Designing a minibinder against a Micromonosporaceae scramblase

The binder covers a patch of this scramblase made of loops rich in aromatic and positively charged side chains, beside a short stretch of helix. Every structure and outcome here is computed, and none has been checked by experiment.

Target: MVDDGTMHSSTFTGVLLLPSKSVFGTTAEVTLGDGSPVAVIHRKAWSARHKFEIFDAADATLLATGMAAGFWGNRYELLGPLSEPLLNVKFSNWSGPKRATVTLADGRELTTSGNWSARNFTVADSTGGQVAALVTTSSMWSWRPDSLAFEITAPVLTLVQAIGMAQCIRAAVEAANAAAAS

Starting binder: MEEEEKEEKKKKQKKMVKYKFKLLVKQYEKGELEEDDVEVFREALKIFAEFFGEDDPLYIKMNSYLLLLLSQ

In silico complex, binder last:
């Protein structure tokens, strides 16, 4: 059976490679573990809410937008192209976003643990089962050495949700690091 | 010892509030504020005043920006 598969309609498992660096006004290409491009993240250069957009890599269709929902930046929202909720990420602490609860559009909750910057970061479902993790970008992905490898091991998230969740977490961590450095 | 830790936390909070507040000011001055940012702008003014008071020049500047936004 051929699935015409949209990013937001079927669940995803596999490896996502994201560039390890984030800069103002740049785009970042997201690929599968085999290098196939799936999305482009565009981050707004002058945004206190750390707004970003996710586009389909093949046809540049807008797939989602994400942003911080309040002044403290301890909650992020990911919305689809019609502004429909896809998920939200609520961090326990605005100054050190180490633990978060991810609430999916259908109400299911995931919990994060570990340290994103130290690459020992995981996401678990309500039973404690692992859904995703940052993994070592060793010899398996040596062709793209400046990438973060985000492995999705349970079919819980659509591809857009997985990409958006990772970017929300990265944006929050980067914002906290930037504030500490100022 | 506990008093010193409390003071360190407050100092870090004030630094964070000022940093985030300056980002909003710069975003406004670059013409990059959007309509859906207004609620965060109001929240920022309230929080800033709690930490720095309404006499702070940055508060006064930001409050005048909010009034201009609402006058449209």

The 72-residue binder meets the target with two helices and their connecting loop. Each candidate makes replacements in the incumbent, the best binder so far.

1. Binder Val40, in the second helix, rests against target Arg49, Gly70 and Phe71. What does V40W do? Result: It is predicted to boost binding and is carried forward. Tryptophan keeps those contacts, reaches target Ala48 and hydrogen-bonds to the Gly70 backbone. This probably outweighs the loss of a salt bridge and a hydrogen bond elsewhere.

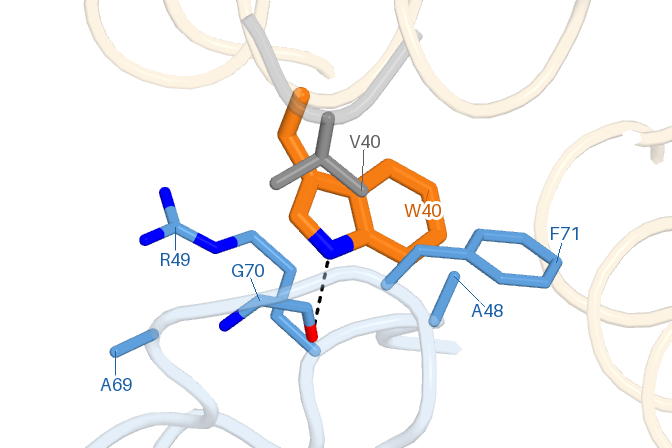
V40W beside target Arg49, Gly70 and Phe71, with the old side chain gray, the new one orange and the target blue. The close-ups each come from a single predicted structure, whose polar contacts are dashed; some don't hold up in repeat predictions, and the text doesn't count them.

2. Binder Gln13 touches target Trp72 and Trp94, Gln27 meets target Trp46 and the Ala48 backbone, and Ile47 touches target Phe71 and Trp72. How does Q13F/Q27A/I47M fare? Result: The modelled interaction gets stronger, and all three are kept. Phe13 adds target Phe71, while Ala27 retains only Trp46 and Met47 only Trp72. Phenylalanine plausibly suits the aromatic cluster, though its contribution is not isolated.

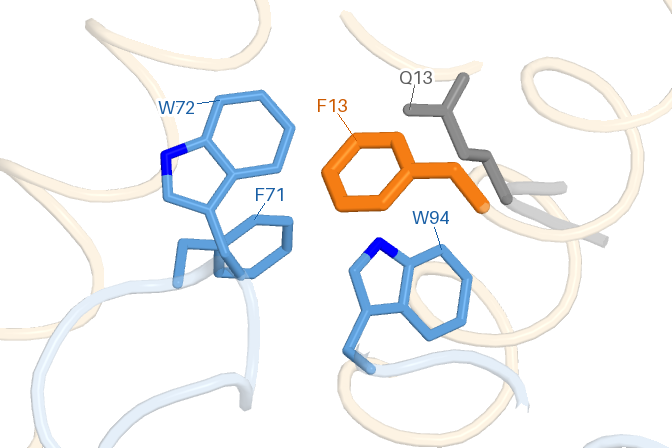
Q13F among target Phe71, Trp72 and Trp94.

3. Binder Lys30, late in the first helix, lies against target Trp46. Does K30N matter? Result: Predicted binding is essentially unchanged, so the incumbent stays. Asparagine also touches Trp46, suggesting that this contact needs no positive charge.

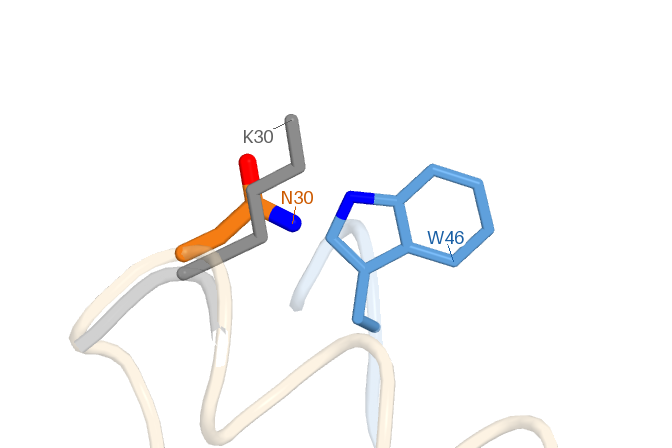
K30N beside target Trp46.

4. Binder Lys15 hydrogen-bonds to the target's Ala180 backbone. Binder Asp36 forms salt bridges with target Arg49 and Lys51, and Asp37 with Lys51. What follows from K15V/D36Q/D37Y? Result: The candidate is far less likely to bind, by the model, and is dropped. It cannot be placed reliably, perhaps because it removes acids facing a basic patch.

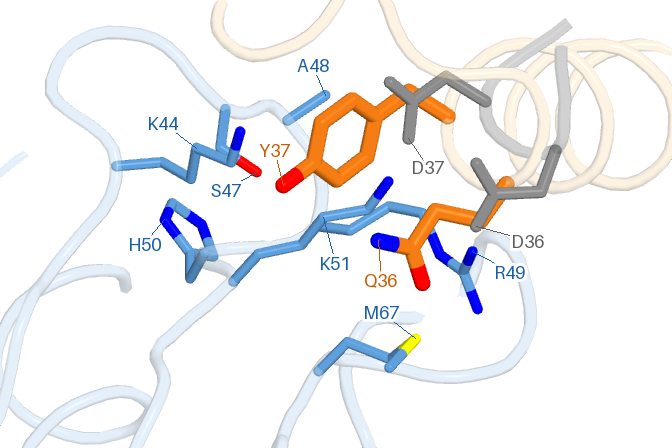
D36Q/D37Y laid onto the earlier pose, near target Lys44, Arg49 and Lys51.

5. Binder Val17 touches target Phe71, Tyr19 lies on target Ala178 and Ala179, and Trp40 spans target Ala48, Arg49, Gly70 and Phe71. What about V17G/Y19I/W40Q? Result: The modelled interaction gets much weaker, and the incumbent stands. No dependable bound arrangement emerges. Losing nonpolar surface at several sites together may be responsible.

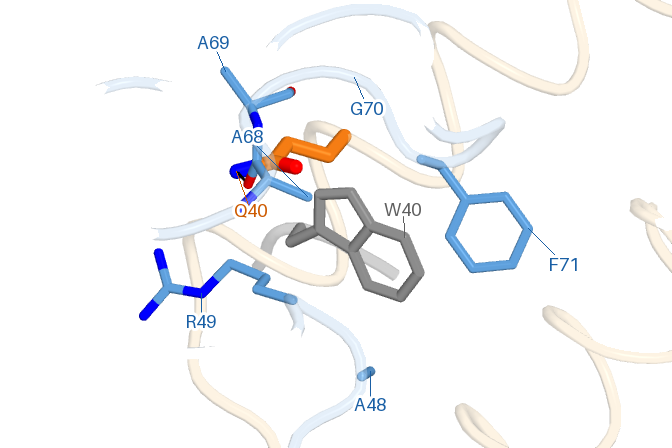
W40Q near target Arg49, Gly70 and Phe71.

6. Binder Val17 and Trp40 still hold those contacts, and Lys30 touches target Trp46. How does V17G/K30N/W40V compare? Result: It is expected to be a stronger binder and becomes the incumbent. Gly17 only grazes target Phe71 and Trp72, Asn30 keeps Trp46, and Val40 resumes its original contacts. Binder Lys20 gains packing against target Ala48 and Phe71, and binder Asp37 pairs with target Arg49. Glycine may let the helices settle differently, making the bulk of Trp40 unnecessary, but its effect is not isolated.

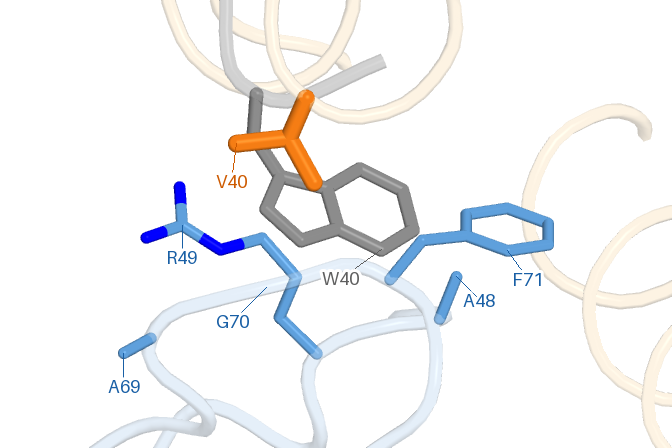
W40V near target Arg49, Gly70 and Phe71.

7. Binder Lys20 touches target Phe71 and hydrogen-bonds to His50 and the Ala48 backbone. Binder Glu43 has no lasting partner, and Met47 now meets target Trp94. What does K20F/E43N/M47I bring? Result: Predicted binding stays about level, and the incumbent remains. Phe20 lies against target Arg49, Ala68, Phe71, Gly73 and Ala175, while binder Asn43 stays unengaged and Ile47 meets target Trp72. New packing may offset the lost hydrogen bonds.

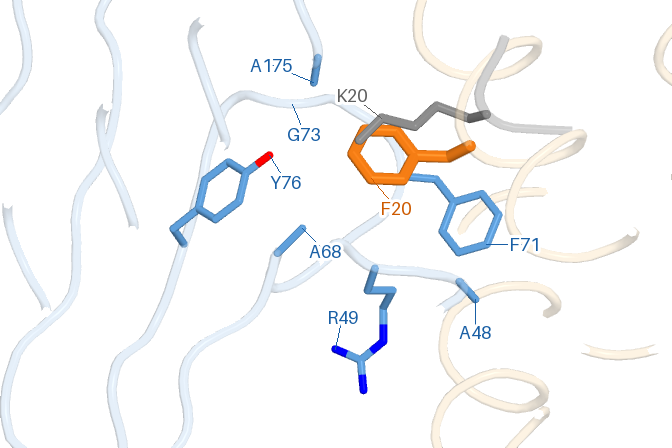
K20F near target Arg49, Phe71 and Ala175.

8. Binder Tyr19 covers target Ala175, Ala178 and Ala179, Lys20 holds the contacts just described, and Leu24 skims target Ala48 and Phe71. How does Y19V/K20W/L24Y fare? Result: It is predicted to diminish binding and is set aside. Trp20 packs broadly and hydrogen-bonds to the target's Trp72 backbone, and Tyr24 reaches target Arg49. However, Val19 loses target Ala175, and binder Leu23 and Ala27 leave target Trp46. The larger rings may lever the first helix off that loop.

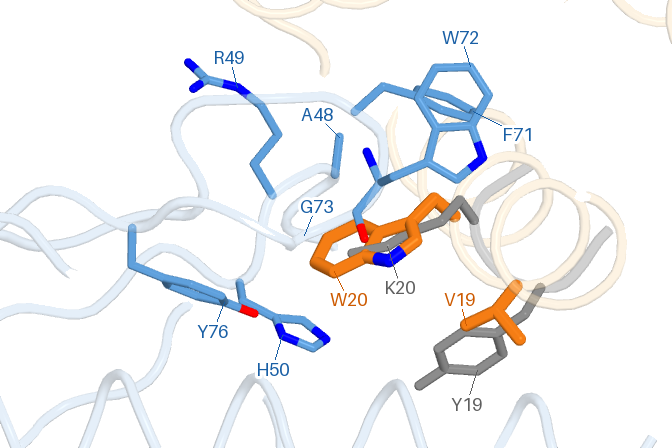
Y19V/K20W with target His50, Phe71 and Trp72.

9. Binder Lys12 touches target Ser95, Phe13 meets target Trp72 and Trp94, and loop residue Glu32 brushes target Lys44 through Trp46. What comes of K12E/F13W/E32D? Result: A much weaker binder is expected, and it is discarded. With no trustworthy placement, the cause is unclear, though crowding at position 13 or charge reversal at 12 could contribute.

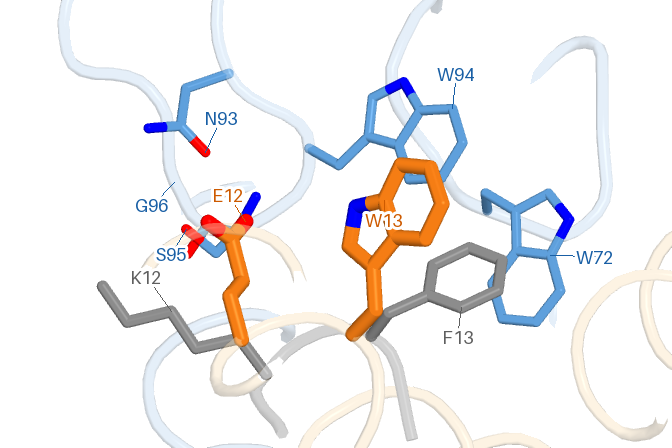
K12E/F13W laid onto the earlier pose, near target Trp72, Trp94 and Ser95.

10. In the binder's second helix, Ala44 touches target Phe71 and Trp72, Phe48 touches Trp72, and Phe52 has no consistent target contact. What does A44I/F48S/F52L do? Result: It is predicted to diminish binding sharply and is not kept. Ile44 retains only Phe71, Ser48 loses Trp72, and binder Phe13 leaves target Trp94. The fit around the target's aromatic rings is probably disrupted.

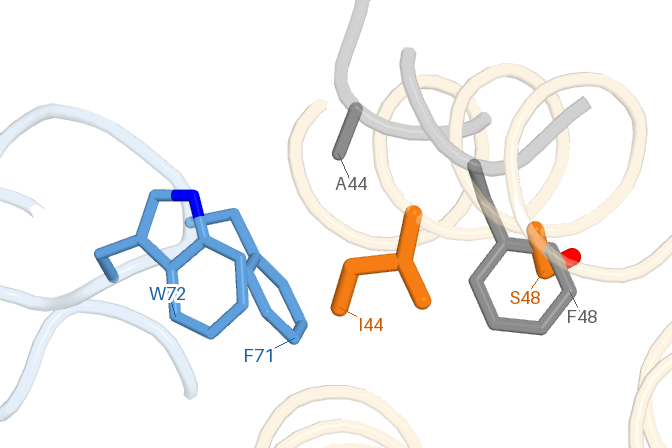
A44I/F48S beside target Phe71 and Trp72.

11. With binder Ala44 against target Phe71 and Trp72, what does A44N do alone? Result: The modelled interaction gets weaker, so alanine stays. Asparagine keeps both contacts and hydrogen-bonds to the Trp72 backbone. Binder Asp36 and Asp37 lose salt bridges to target Arg49 and Lys51 respectively, although binder Glu34 gains Arg49. A larger, polar residue here seems to unsettle more than its hydrogen bond repays.

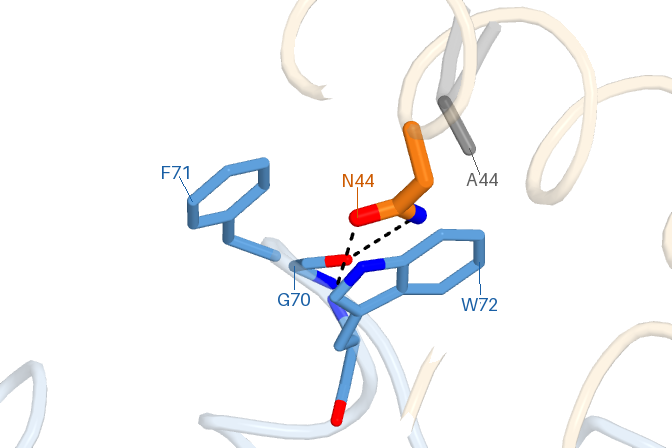
A44N beside target Gly70, Phe71 and Trp72.

12. Binder Leu23 lies along target Trp46, Ser47 and Ala48, Asp36 pairs with target Arg49, and Ala44 meets target Phe71 and Trp72. What about L23N/D36Y/A44I? Result: By the model, binding is far less likely, and the incumbent holds. The candidate finds no convincing position. Lost nonpolar packing, lost charge and crowding are all possible causes.

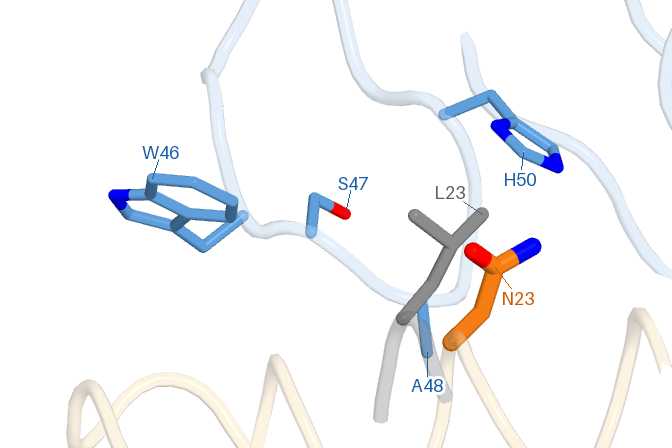
L23N near target Trp46, Ser47 and Ala48.

13. Binder Phe13 contacts target Trp72 and Trp94, while Ala27 and Asn30 share target Trp46. How does F13M/A27R/N30Y compare? Result: The modelled interaction gets far weaker, and nothing is adopted. Its geometry is too uncertain to read, but added bulk near Trp46 or removal of the Phe13 ring might explain the drop.

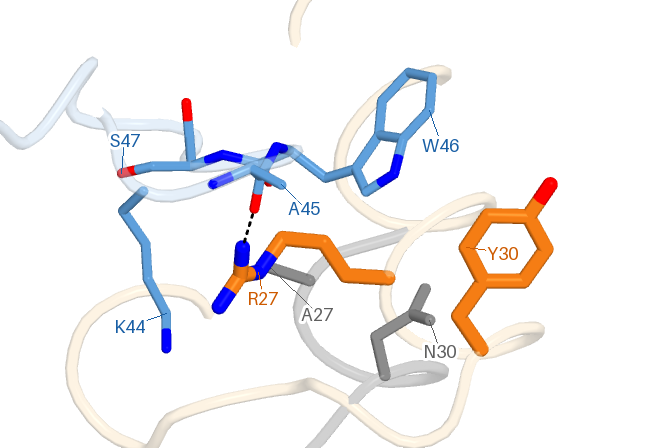
A27R/N30Y near target Lys44 and Trp46.

14. Binder Leu24 lightly touches target Ala48 and Phe71, Glu32 brushes the target's Trp46 loop, and Glu34 pairs with target Lys51. What follows from L24P/E32Q/E34D? Result: This candidate is expected to be a far weaker binder and is rejected. No reliable complex is predicted. Proline may break the first helix, and the shorter aspartate may reach Lys51 less easily.

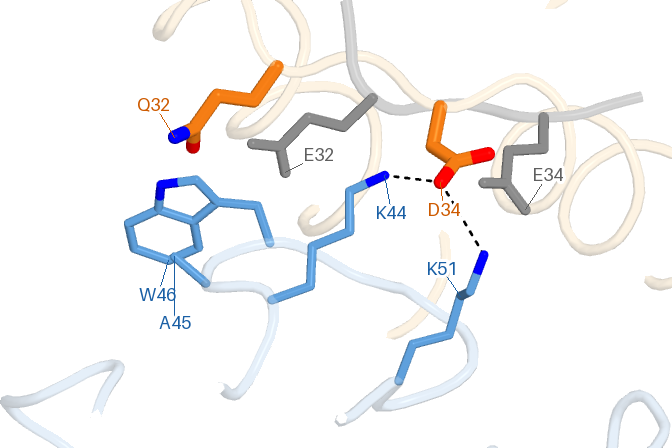
E32Q/E34D near target Lys44, Trp46 and Lys51.

15. Binder Gly17 grazes target Phe71 and Trp72, Lys20 engages target Ala48, His50 and Phe71, and Val40 rests on target Arg49, Gly70 and Phe71. What does G17W/K20L/V40E do? Result: It is predicted to diminish binding greatly, leaving the incumbent in place. Trp17 and Leu20 both meet target Phe71 and Trp72, and Glu40 bonds with target Arg75 and the Phe71 backbone. Yet the Lys20 hydrogen bonds vanish, and binder Leu23 leaves target Trp46 and Ser47, suggesting a displaced first helix.

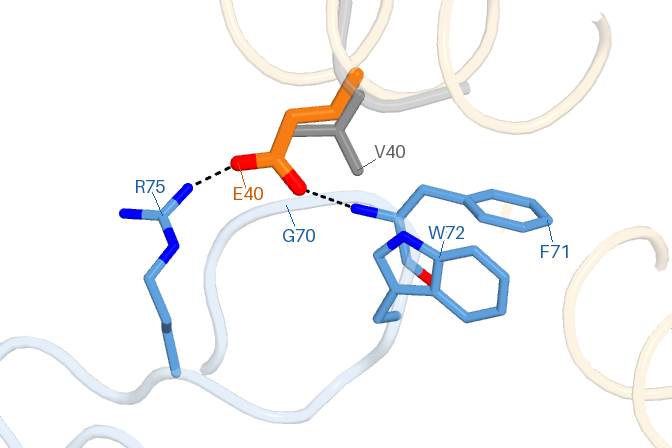
V40E near target Phe71 and Arg75, with the old binder laid onto the new pose.

The best design is candidate 6, which differs from the start by Q13F/V17G/Q27A/K30N/I47M and is expected to be a far stronger binder.

Final binder: MEEEEKEEKKKKFKKMGKYKFKLLVKAYENGELEEDDVEVFREALKMFAEFFGEDDPLYIKMNSYLLLLLSQ

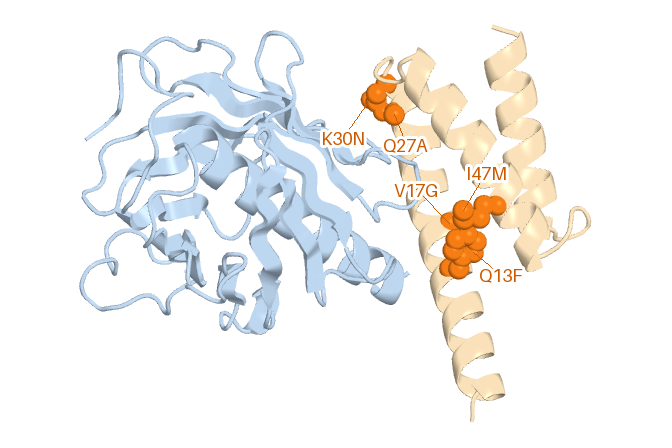
The final complex, with the target pale blue, the binder pale orange and side chains that differ from the start as orange spheres.

The predictions favor nonpolar packing around target Phe71, Trp72 and Trp94, supplied by binder Phe13, Val40, Phe41, Met47 and Phe48, with small residues at 17 and 44. They favor acids at binder 34, 36 and 37, facing target Arg49 and Lys51. Along the first helix, Met16 and Tyr19 cover the target's helical alanines, Lys20 offers hydrogen bonds, and Leu23, Lys26, Ala27 and Asn30 meet target Trp46.

The predictions argue against asparagine at binder 44. Less certainly, because these replacements came in groups, they also discourage removing the acids, putting polar residues at 23, 40 or 48, placing proline in the first helix, and adding bulk that draws that helix away from target Trp46.